The target was a BrnT family toxin from Rhizobiaceae.

Target sequence: MRIVFDEIKRRSNIQKHGYDFDLIEHSFFVAARIFEAKQGRKVAIGPIGPNLISVIFVPLGREGLSVLSMRRASKKERRAYGIV

Starting antibody Fv, numbered sequentially along each chain: VH: EVKLVESGGGLVQPGGSRKLSCAASGFDFEFYGMAWVRQAPGKGPEWVAFIFYAVNPTYYADTVTGRFTISRENAKNTLYLEMSSLRSEDTAMYYCARRERDGIRSRRLEYWGQGTSVTVSS VL: DVVMTQTPLSLPVSLGDQASISCRSSQSLPFYSSSITTHWYLQKPGQSPKLLIYKLPSRASGVPDRFSGSGSGTDFTLKISRVEAEDLGVYFCSQYYEYTMTFGGGTKLEIK

A model of the two together, with the target as the first chain:
């Protein structure tokens, strides 16, 4: 499975949210809880280090995905992940 | 031109501490993940730590976990390695390196500094 | 935790010889093509390692075409078609997996 992203979006996400798409490894998606979002997008919520992270992505068929946004999970997203 | 210059090495007694610096120039430092890699005399390199830009998540080799701290000051284009509880097996040349980015995620280290030597001996 | 094993430890050659250096990883990597994250470095005395091959068979900038890398799974090879004096030194393979990187112990390419 390939993880791809646009470099302009990567740099913008670093500036806006402080998270680097390049941090994401395949194991993040294996461990994440995945939810549907609008317009064919999905949200993966899972841990990276000590933080719970929300990644918005678009599937690219069965063999890849395109990352659109990455940020710290919101309170609502943490509840959806099941931090109880 | 990409340049990485390490400093802060020297002779340290066992149990001591040392802080290494790596001055970066010639690239947008804040957009690159950075690594420390060490090499004991006559041995292969050993990865020590990675740090990323985003909230600076950090990762460590098992051999140094709990004793070493990688950090960065993006405003100063500087990478750091704080070493504590030093042991004789920490004796090595310490290099900083830039983690390259490409669309296929090769994770290669293309640019390395010249290194700074740390010797742990009584 | 990946262990990279290089053979031989020392490779004496004459200038102009073909040289071949092997690297074996202790496990195949899930989610990755091993060739994507397997790299080769050359270290000359008193210098830091320099990248030769990344994402097999890609050569780093300025690396001549007499260097070629190949392999898949757990077995990787670096070949030098005609050894020149500037090729002498210690060669290291490396592999990245999930925030960790492992290097081989090295192969010294030296004159007979």
């Amino acid at each position: 499975m390939r993880i791809v992203f646009d470099e302009i979006k990567r740099r913008s996400n670093i500036q806006k949210h402080g998270y680097d798409f390049d941090l994401i490894e395949h194991s993040f998606f294996v461990a994440a809880r995945i939810f549907e979002a609008k317009q064919g997008r999905k949200v993966a919520i899972g841990p990276i280090g000590p933080n719970l992270i929300s990644v918005i992505f678009v599937p690219l068929g069965r063999e890849g995905l395109s990352v659109l946004s990455m940020r710290r999970a919101s309170k609502k997203e943490r509840r959806a992940y099941g931090i109880v | 031109e990409v340049k990485l210059v390490e400093s802060g090495g020297g002779l340290v007694q066992p149990g001591g501490s040392r802080k290494l610096s790596c001055a970066a120039s010639g690239f947008d430092f804040e957009f690159y993940g950075m690594a420390w890699v060490r090499q004991a005399p006559g041995k292969g390199p050993e990865w020590v730590a990675f740090i990323f830009y985003a909230v600076n998540p950090t990762y460590y080799a098992d051999t140094v976990t709990g004793r070493f701290t990688i950090s960065r000051e993006n405003a100063k284009n500087t990478l750091y390695l704080e070493m504590s509880s030093l042991r004789s097996e920490d004796t090595a040349m310490y290099y900083c390196a830039r983690r390259e980015r490409d669309g296929i995620r090769s994770r290669r280290l293309e640019y390395w500094g010249q290194g700074t030597s740390v010797t742990v001996s009584s | 935790d990946v262990v990279m094993t290089q053979t031989p430890l020392s490779l004496p050659v004459s200038l102009g010889d073909q040289a071949s250096i092997s690297c074996r990883s202790s496990q195949s990597l899930p989610f990755y093509s091993s060739s994507i994250t397997t790299h080769w470095y050359l270290q000359k005395p008193g210098q830091s390692p320099k990248l030769l091959i990344y994402k097999l068979p890609s050569r780093a900038s300025g690396v001549p075409d007499r260097f070629s890398g190949s392999g898949s799974g757990t077995d990787f090879t670096l070949k030098i078609s005609r050894v020149e004096a500037e090729d002498l030194g210690v060669y290291f393979c490396s592999q990245y997996y999930e925030y960790t990187m492992t290097f081989g112990g090295g192969t010294k390419l030296e004159i007979k």

Binding was never measured; every structure and outcome here is a computed prediction.

The first variant, light-chain Tyr99Lys, was flagged for a large drop in predicted affinity. In CDR-L3, the tyrosine had rested against target Leu23 and Glu25 and hydrogen-bonded to the Leu23 backbone. With lysine, the antibody could not be placed reliably, suggesting that a positive charge near Glu25 was no substitute for the ring and its hydroxyl. The starting sequence remained the working design.

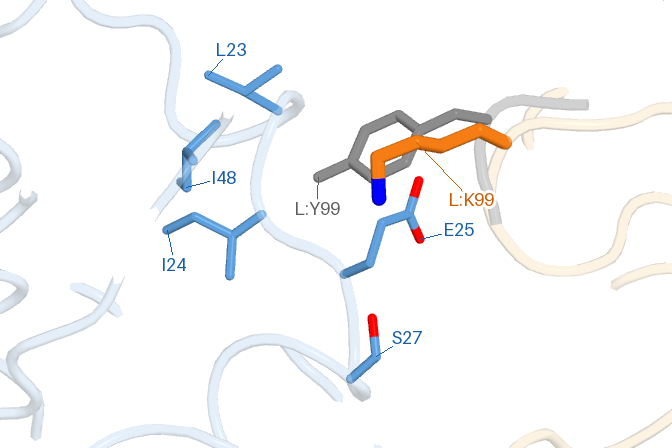
Light-chain Tyr99Lys, with the old side chain in gray, the new one in orange, and target residues including Leu23 and Glu25 in blue. Throughout, dashed lines are the polar contacts of just the one model drawn; a bond that most other predictions lack is treated as absent in the text.

With heavy-chain Gly103Thr/Arg107Gly, the binder was predicted to grip the target about as well as before. In CDR-H3, Thr103 turned a glancing contact with target Ile3 into a backbone hydrogen bond and also met target Val4. Gly107 gave up salt bridges to target Asp22 and Glu25, but heavy-chain Arg105 formed new bonds to both, perhaps compensating. The pair was not kept.

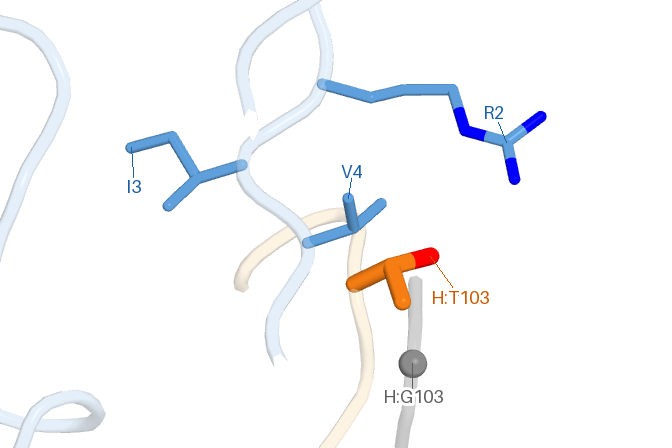
Heavy-chain Gly103Thr beside target Arg2, Ile3 and Val4.

The computed effect of heavy-chain Pro57Asn/light-chain Tyr99Leu on binding was strongly negative. Both original residues had lain against target Leu23, and no dependable binding mode emerged without them. Poorer cover for that leucine was a plausible cause, though neither substitution was isolated. Both were dropped.

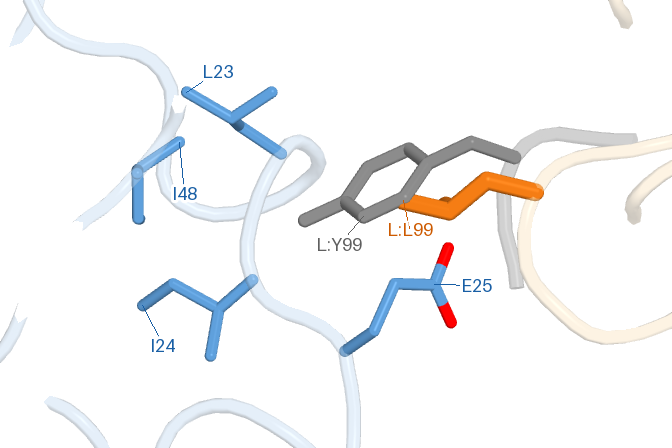
Light-chain Tyr99Leu, laid onto the earlier design's pose, near target Leu23 and Glu25.

After light-chain Phe31Tyr/Glu98Ile, the binder showed a predicted loss in affinity relative to the working design. Phe31 in CDR-L1 had contacted target His26 and Val30, while Glu98 in CDR-L3 had hydrogen-bonded to target Ser27. Isoleucine removed a like charge near target Glu25 but could not make that side-chain bond. The complex was too uncertain to interpret, and the variant was set aside.

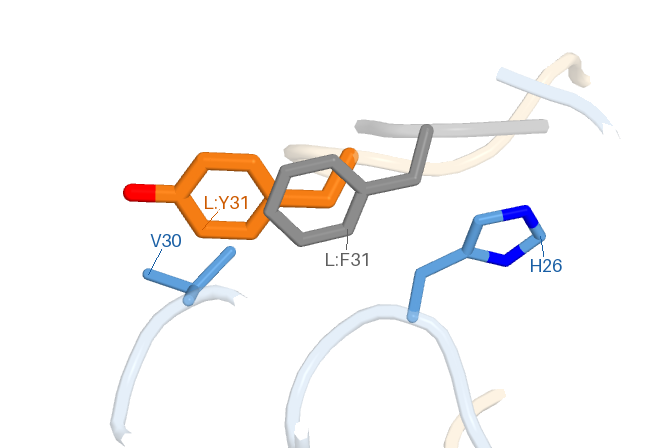
Light-chain Phe31Tyr with target His26 and Val30.

Predicted binding with light-chain Tyr99Arg worsened. Arginine could in principle pair with target Glu25, yet no convincing arrangement was found. This again suggested that the tyrosine's fit against target Leu23 mattered more than charge, and it stayed.

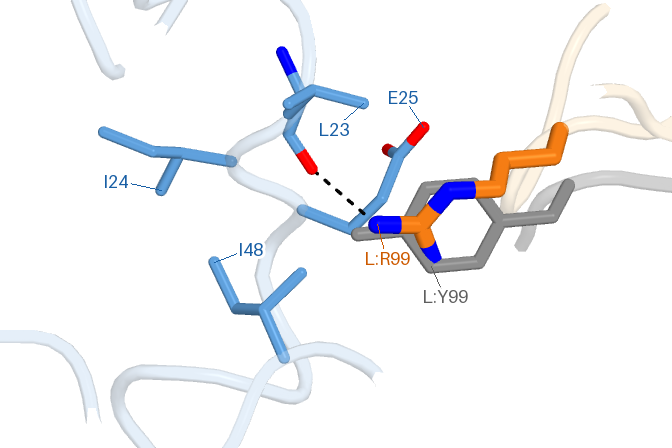
Light-chain Tyr99Arg among target Leu23, Ile24, Glu25 and Ile48.

Modelled affinity following light-chain Phe31Tyr alone was maintained. The ring still met target His26 and Val30 and now reached Ser27, while light-chain Tyr32 lost its hydrogen bond to target Glu25. The substitution was not adopted, but its neutrality pointed to Glu98Ile as the likelier cause of the earlier pair's loss.

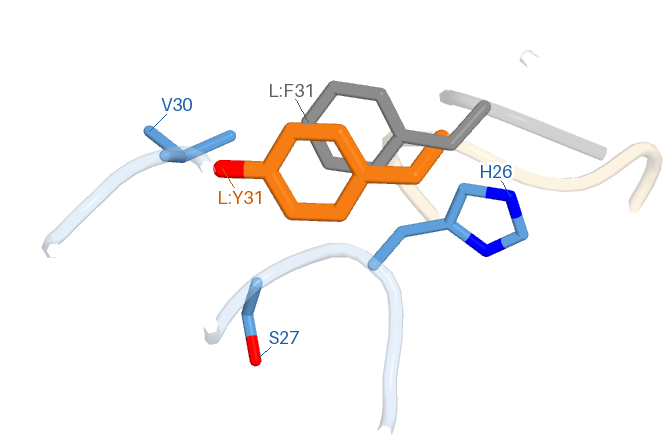
Light-chain Phe31Tyr beside target His26, Ser27 and Val30.

Heavy-chain Gly103Ser/Ile104Thr was flagged for a rise in predicted affinity. The old CDR-H3 residues had only grazed target Ile3 and Arg2, and their polar replacements made no lasting contact. Nearby, heavy-chain Arg107 gained a hydrogen bond to the target Ile24 backbone, so the benefit may have come indirectly through the loop's shape. This became the working design.

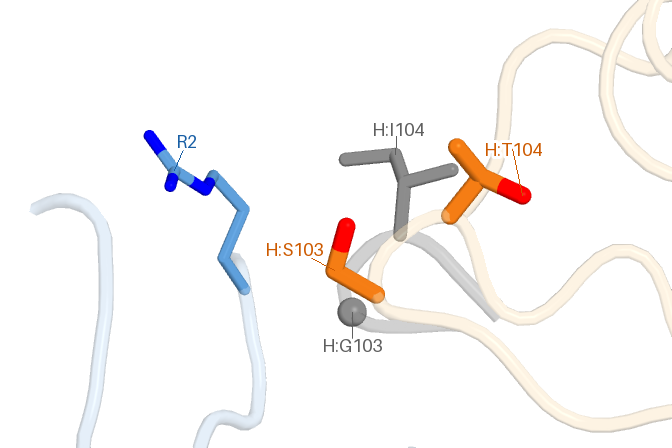
Heavy-chain Gly103Ser/Ile104Thr with target Arg2.

With heavy-chain Tyr53Thr, the binder was predicted to grip the target better. The CDR-H2 tyrosine had leaned on target Ile14 and Gly18. Threonine kept the Ile14 contact and added a hydrogen bond to target Asp20, while heavy-chain Ala54 settled against Gly18. A short side chain bearing both methyl and hydroxyl groups seemed to suit this partly hydrophobic, partly acidic spot, and it was carried forward.

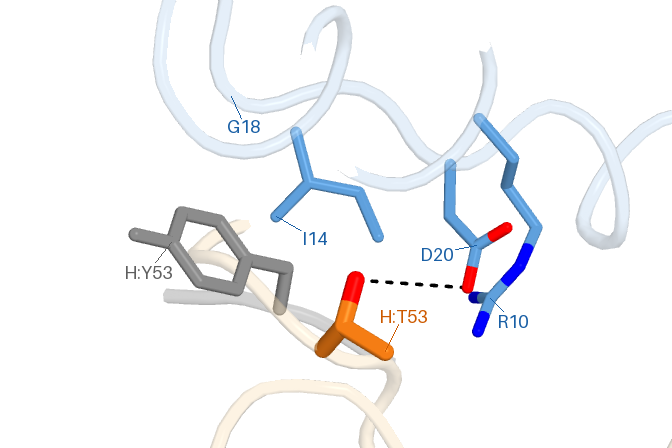
Heavy-chain Tyr53Thr among target Arg10, Ile14, Gly18 and Asp20.

The modelled effect of heavy-chain Asp28Leu/light-chain Phe31Tyr on binding was neutral. Leucine gave up the CDR-H1 salt bridge to target Arg11, and the tyrosine touched target His26 and Val30 but not Ser27. Heavy-chain Tyr59 gained contact with target Leu23, while heavy-chain Thr53 lost its bond to target Asp20. Gains and losses may have cancelled, and the working design was unchanged.

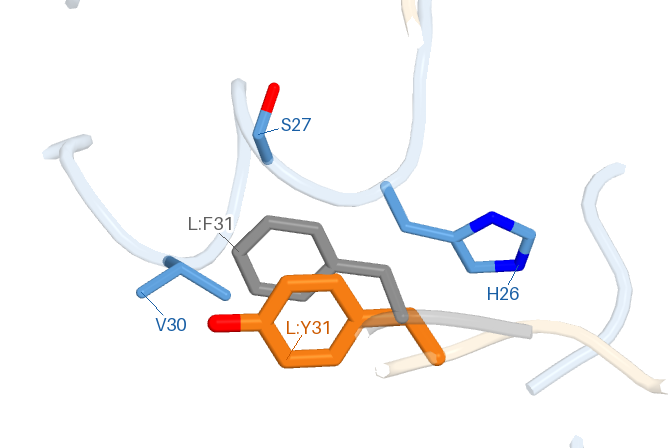
Light-chain Phe31Tyr near target His26, Ser27 and Val30.

After heavy-chain Phe31Arg, the binder was expected to lose affinity. This CDR-H1 phenylalanine had lain along a target helix at Arg11, Ile14 and Gln15, with its backbone hydrogen-bonded to target Arg10. The new arginine merely brushed Arg11, and several contacts elsewhere fell away. A positive charge probably fitted poorly beside two target arginines, and the phenylalanine was retained.

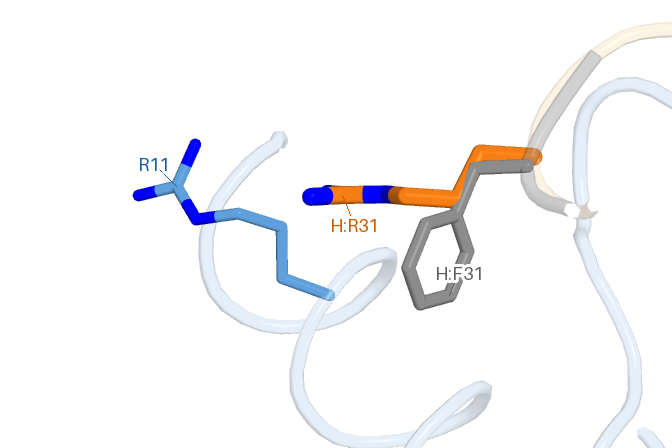
Heavy-chain Phe31Arg near target Arg11, with the old binder laid onto the new pose.

Computed binding with heavy-chain Thr53Glu/light-chain Tyr96Arg worsened sharply. Both new residues formed salt bridges, Glu53 with target Arg10 and Arg96 with target Glu25. However, Glu53 put a negative charge beside target Asp20, where threonine had made a hydrogen bond, and Arg96 replaced a CDR-L3 ring that had lain against Glu25. Either cost might have outweighed the new bridges, and the pair was discarded.

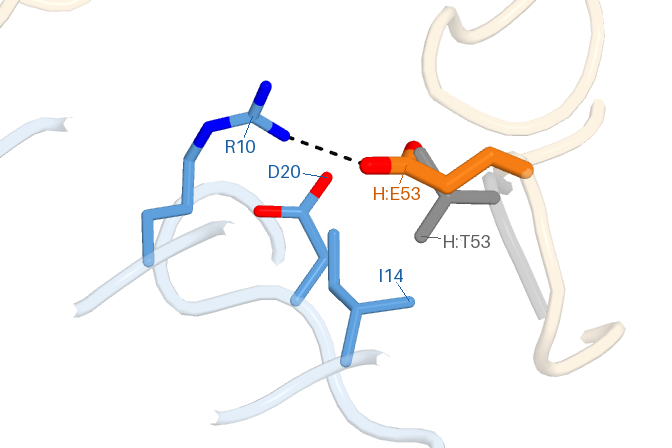
Heavy-chain Thr53Glu with target Arg10, Ile14 and Asp20.

Predicted affinity following heavy-chain Asn56Phe/light-chain Glu98Val decreased relative to the working design. Phe56 reached target Pro50 from a CDR-H2 position that had scarcely been engaged. Val98 lost the hydrogen bond to target Ser27 and most of the contact with target Glu25. As with Glu98Ile, relieving charge repulsion may not have repaid the lost bond, although neither was tested alone. The variant was not kept.

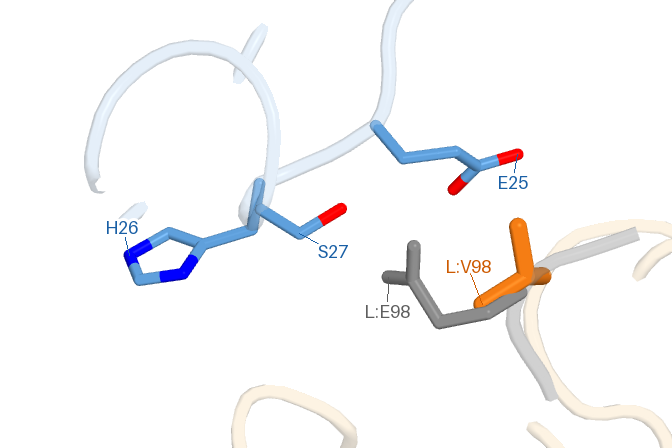
Light-chain Glu98Val beside target Glu25, His26 and Ser27.

Light-chain Phe31Leu registered as flat in predicted affinity. Leucine did not sustain the ring's contacts with target His26, Ser27 and Val30, which suggested that they contributed little. The working design stayed as it was.

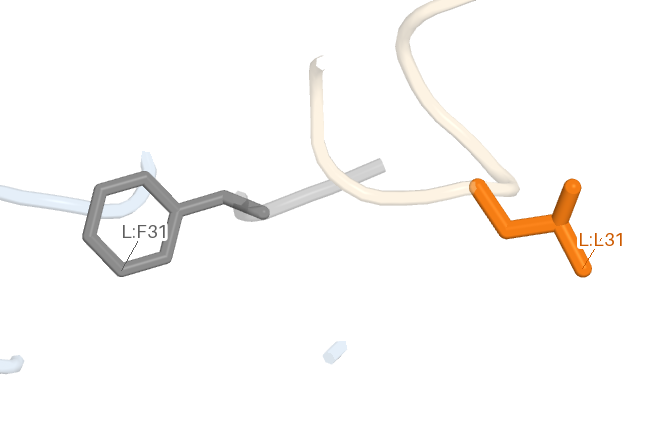
Light-chain Phe31Leu, with the old binder laid onto the new pose and no target residue close enough to draw.

With light-chain Phe31Tyr on this working design, the binder was predicted to grip the target better. Tyrosine met target His26, Ser27 and Val30 just as phenylalanine had, so the contacts did not explain the gain, or why the same substitution had been neutral earlier. It was carried forward.

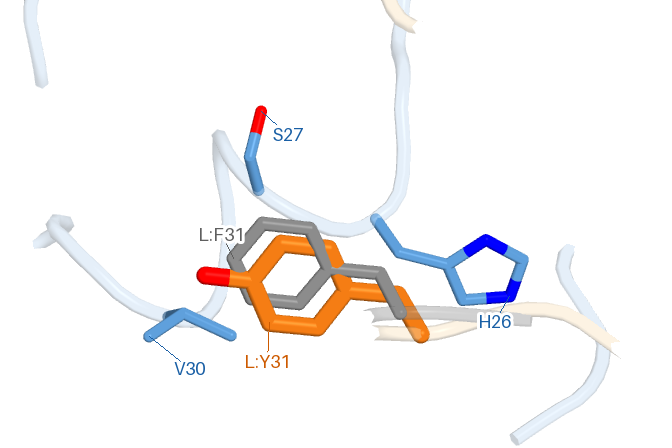
Light-chain Phe31Tyr alongside target His26, Ser27 and Val30.

The predicted effect of heavy-chain Gly33Thr/Phe52Tyr on binding was positive. Position 33 in CDR-H1 had no stable target contact before or after, and Tyr52 in CDR-H2 kept its ring against target Leu23. Heavy-chain Val55 gained a backbone hydrogen bond with target Gly18, while heavy-chain Pro57 left target Ile48 and heavy-chain Arg99 lost its bond to the target Asp22 backbone. The pair may have reseated CDR-H2, and both substitutions joined the working design.

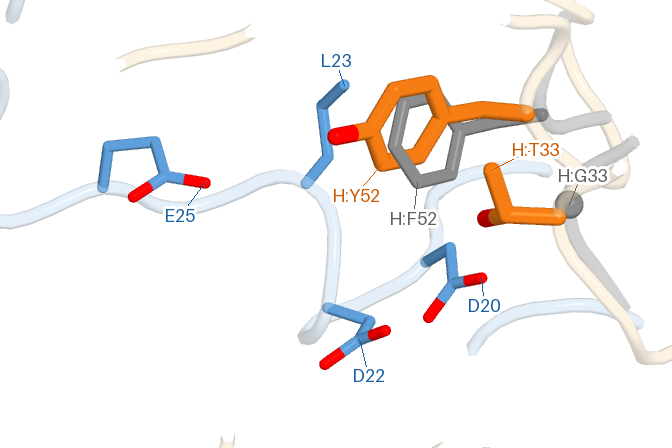
Heavy-chain Gly33Thr/Phe52Tyr with target Asp20, Asp22, Leu23 and Glu25.

After heavy-chain Arg101Ile/Arg105Ser, computed affinity was on a par with the working design. In CDR-H3, Ile101 still lay against target Phe5, Arg10 and Asp22, shedding both a salt bridge to target Glu7 and a like charge near Arg10. Ser105 lost the bonds to target Asp22 and the Ile24 backbone, but heavy-chain Arg107 took over the latter. CDR-H2 also lost contacts with target Gly18 and Asp20. Reduced repulsion may have offset these losses, and the pair was not adopted.

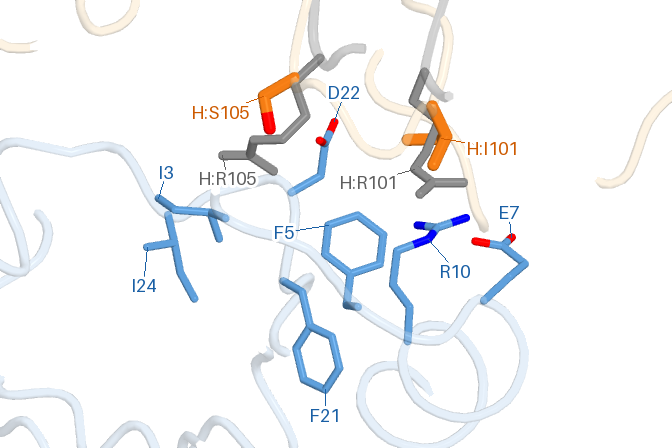
Heavy-chain Arg101Ile/Arg105Ser among target residues including Phe5, Glu7, Arg10, Asp22 and Ile24.

The best design overall carried heavy-chain Gly33Thr/Phe52Tyr/Tyr53Thr/Gly103Ser/Ile104Thr and light-chain Phe31Tyr. It was predicted to bind far better than the start, with a confidently modelled interface.

Final sequence: VH: EVKLVESGGGLVQPGGSRKLSCAASGFDFEFYTMAWVRQAPGKGPEWVAFIYTAVNPTYYADTVTGRFTISRENAKNTLYLEMSSLRSEDTAMYYCARRERDSTRSRRLEYWGQGTSVTVSS VL: DVVMTQTPLSLPVSLGDQASISCRSSQSLPYYSSSITTHWYLQKPGQSPKLLIYKLPSRASGVPDRFSGSGSGTDFTLKISRVEAEDLGVYFCSQYYEYTMTFGGGTKLEIK

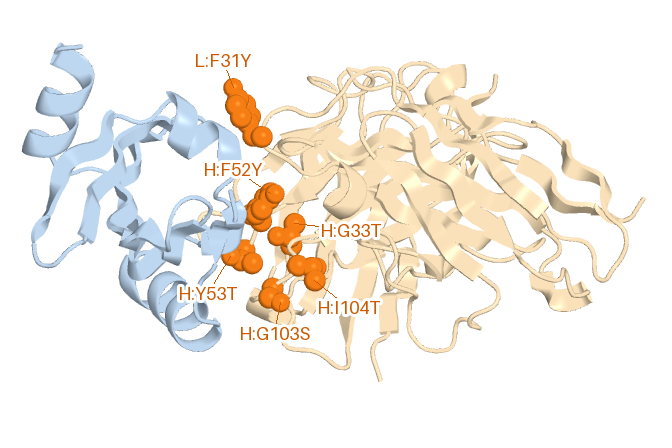
The whole final complex, with the target in pale blue, the binder in pale orange and side chains that differ from the start as orange spheres.

The predictions favored aromatic cover around target Leu23 and Glu25, supplied by heavy-chain Tyr52 and Tyr59 and light-chain Tyr96 and Tyr99. Every variant lacking Tyr99 fared worse. The target helix bearing Arg11 and Ile14 preferred phenylalanine to arginine at heavy-chain position 31, and the spot beside target Asp20 suited a small, uncharged hydrogen-bonding residue at heavy-chain position 53.

Heavy-chain Arg99, Arg105 and Arg107 matched the negative charge of target Asp22, with Arg107 also reaching Glu25. In paired substitutions, either Arg105 or Arg107 could be lost while the other picked up contacts. The predictions also favored the small polar pair Ser103/Thr104 and the combination Thr33/Tyr52 in the heavy chain, and light-chain Tyr31 in the later background only.

The changes to avoid, on these predictions, were a positive charge in place of light-chain Tyr99 or heavy-chain Phe31 and, less certainly because they came in pairs, a hydrophobic residue for light-chain Glu98, an acid at heavy-chain position 53 and arginine for light-chain Tyr96.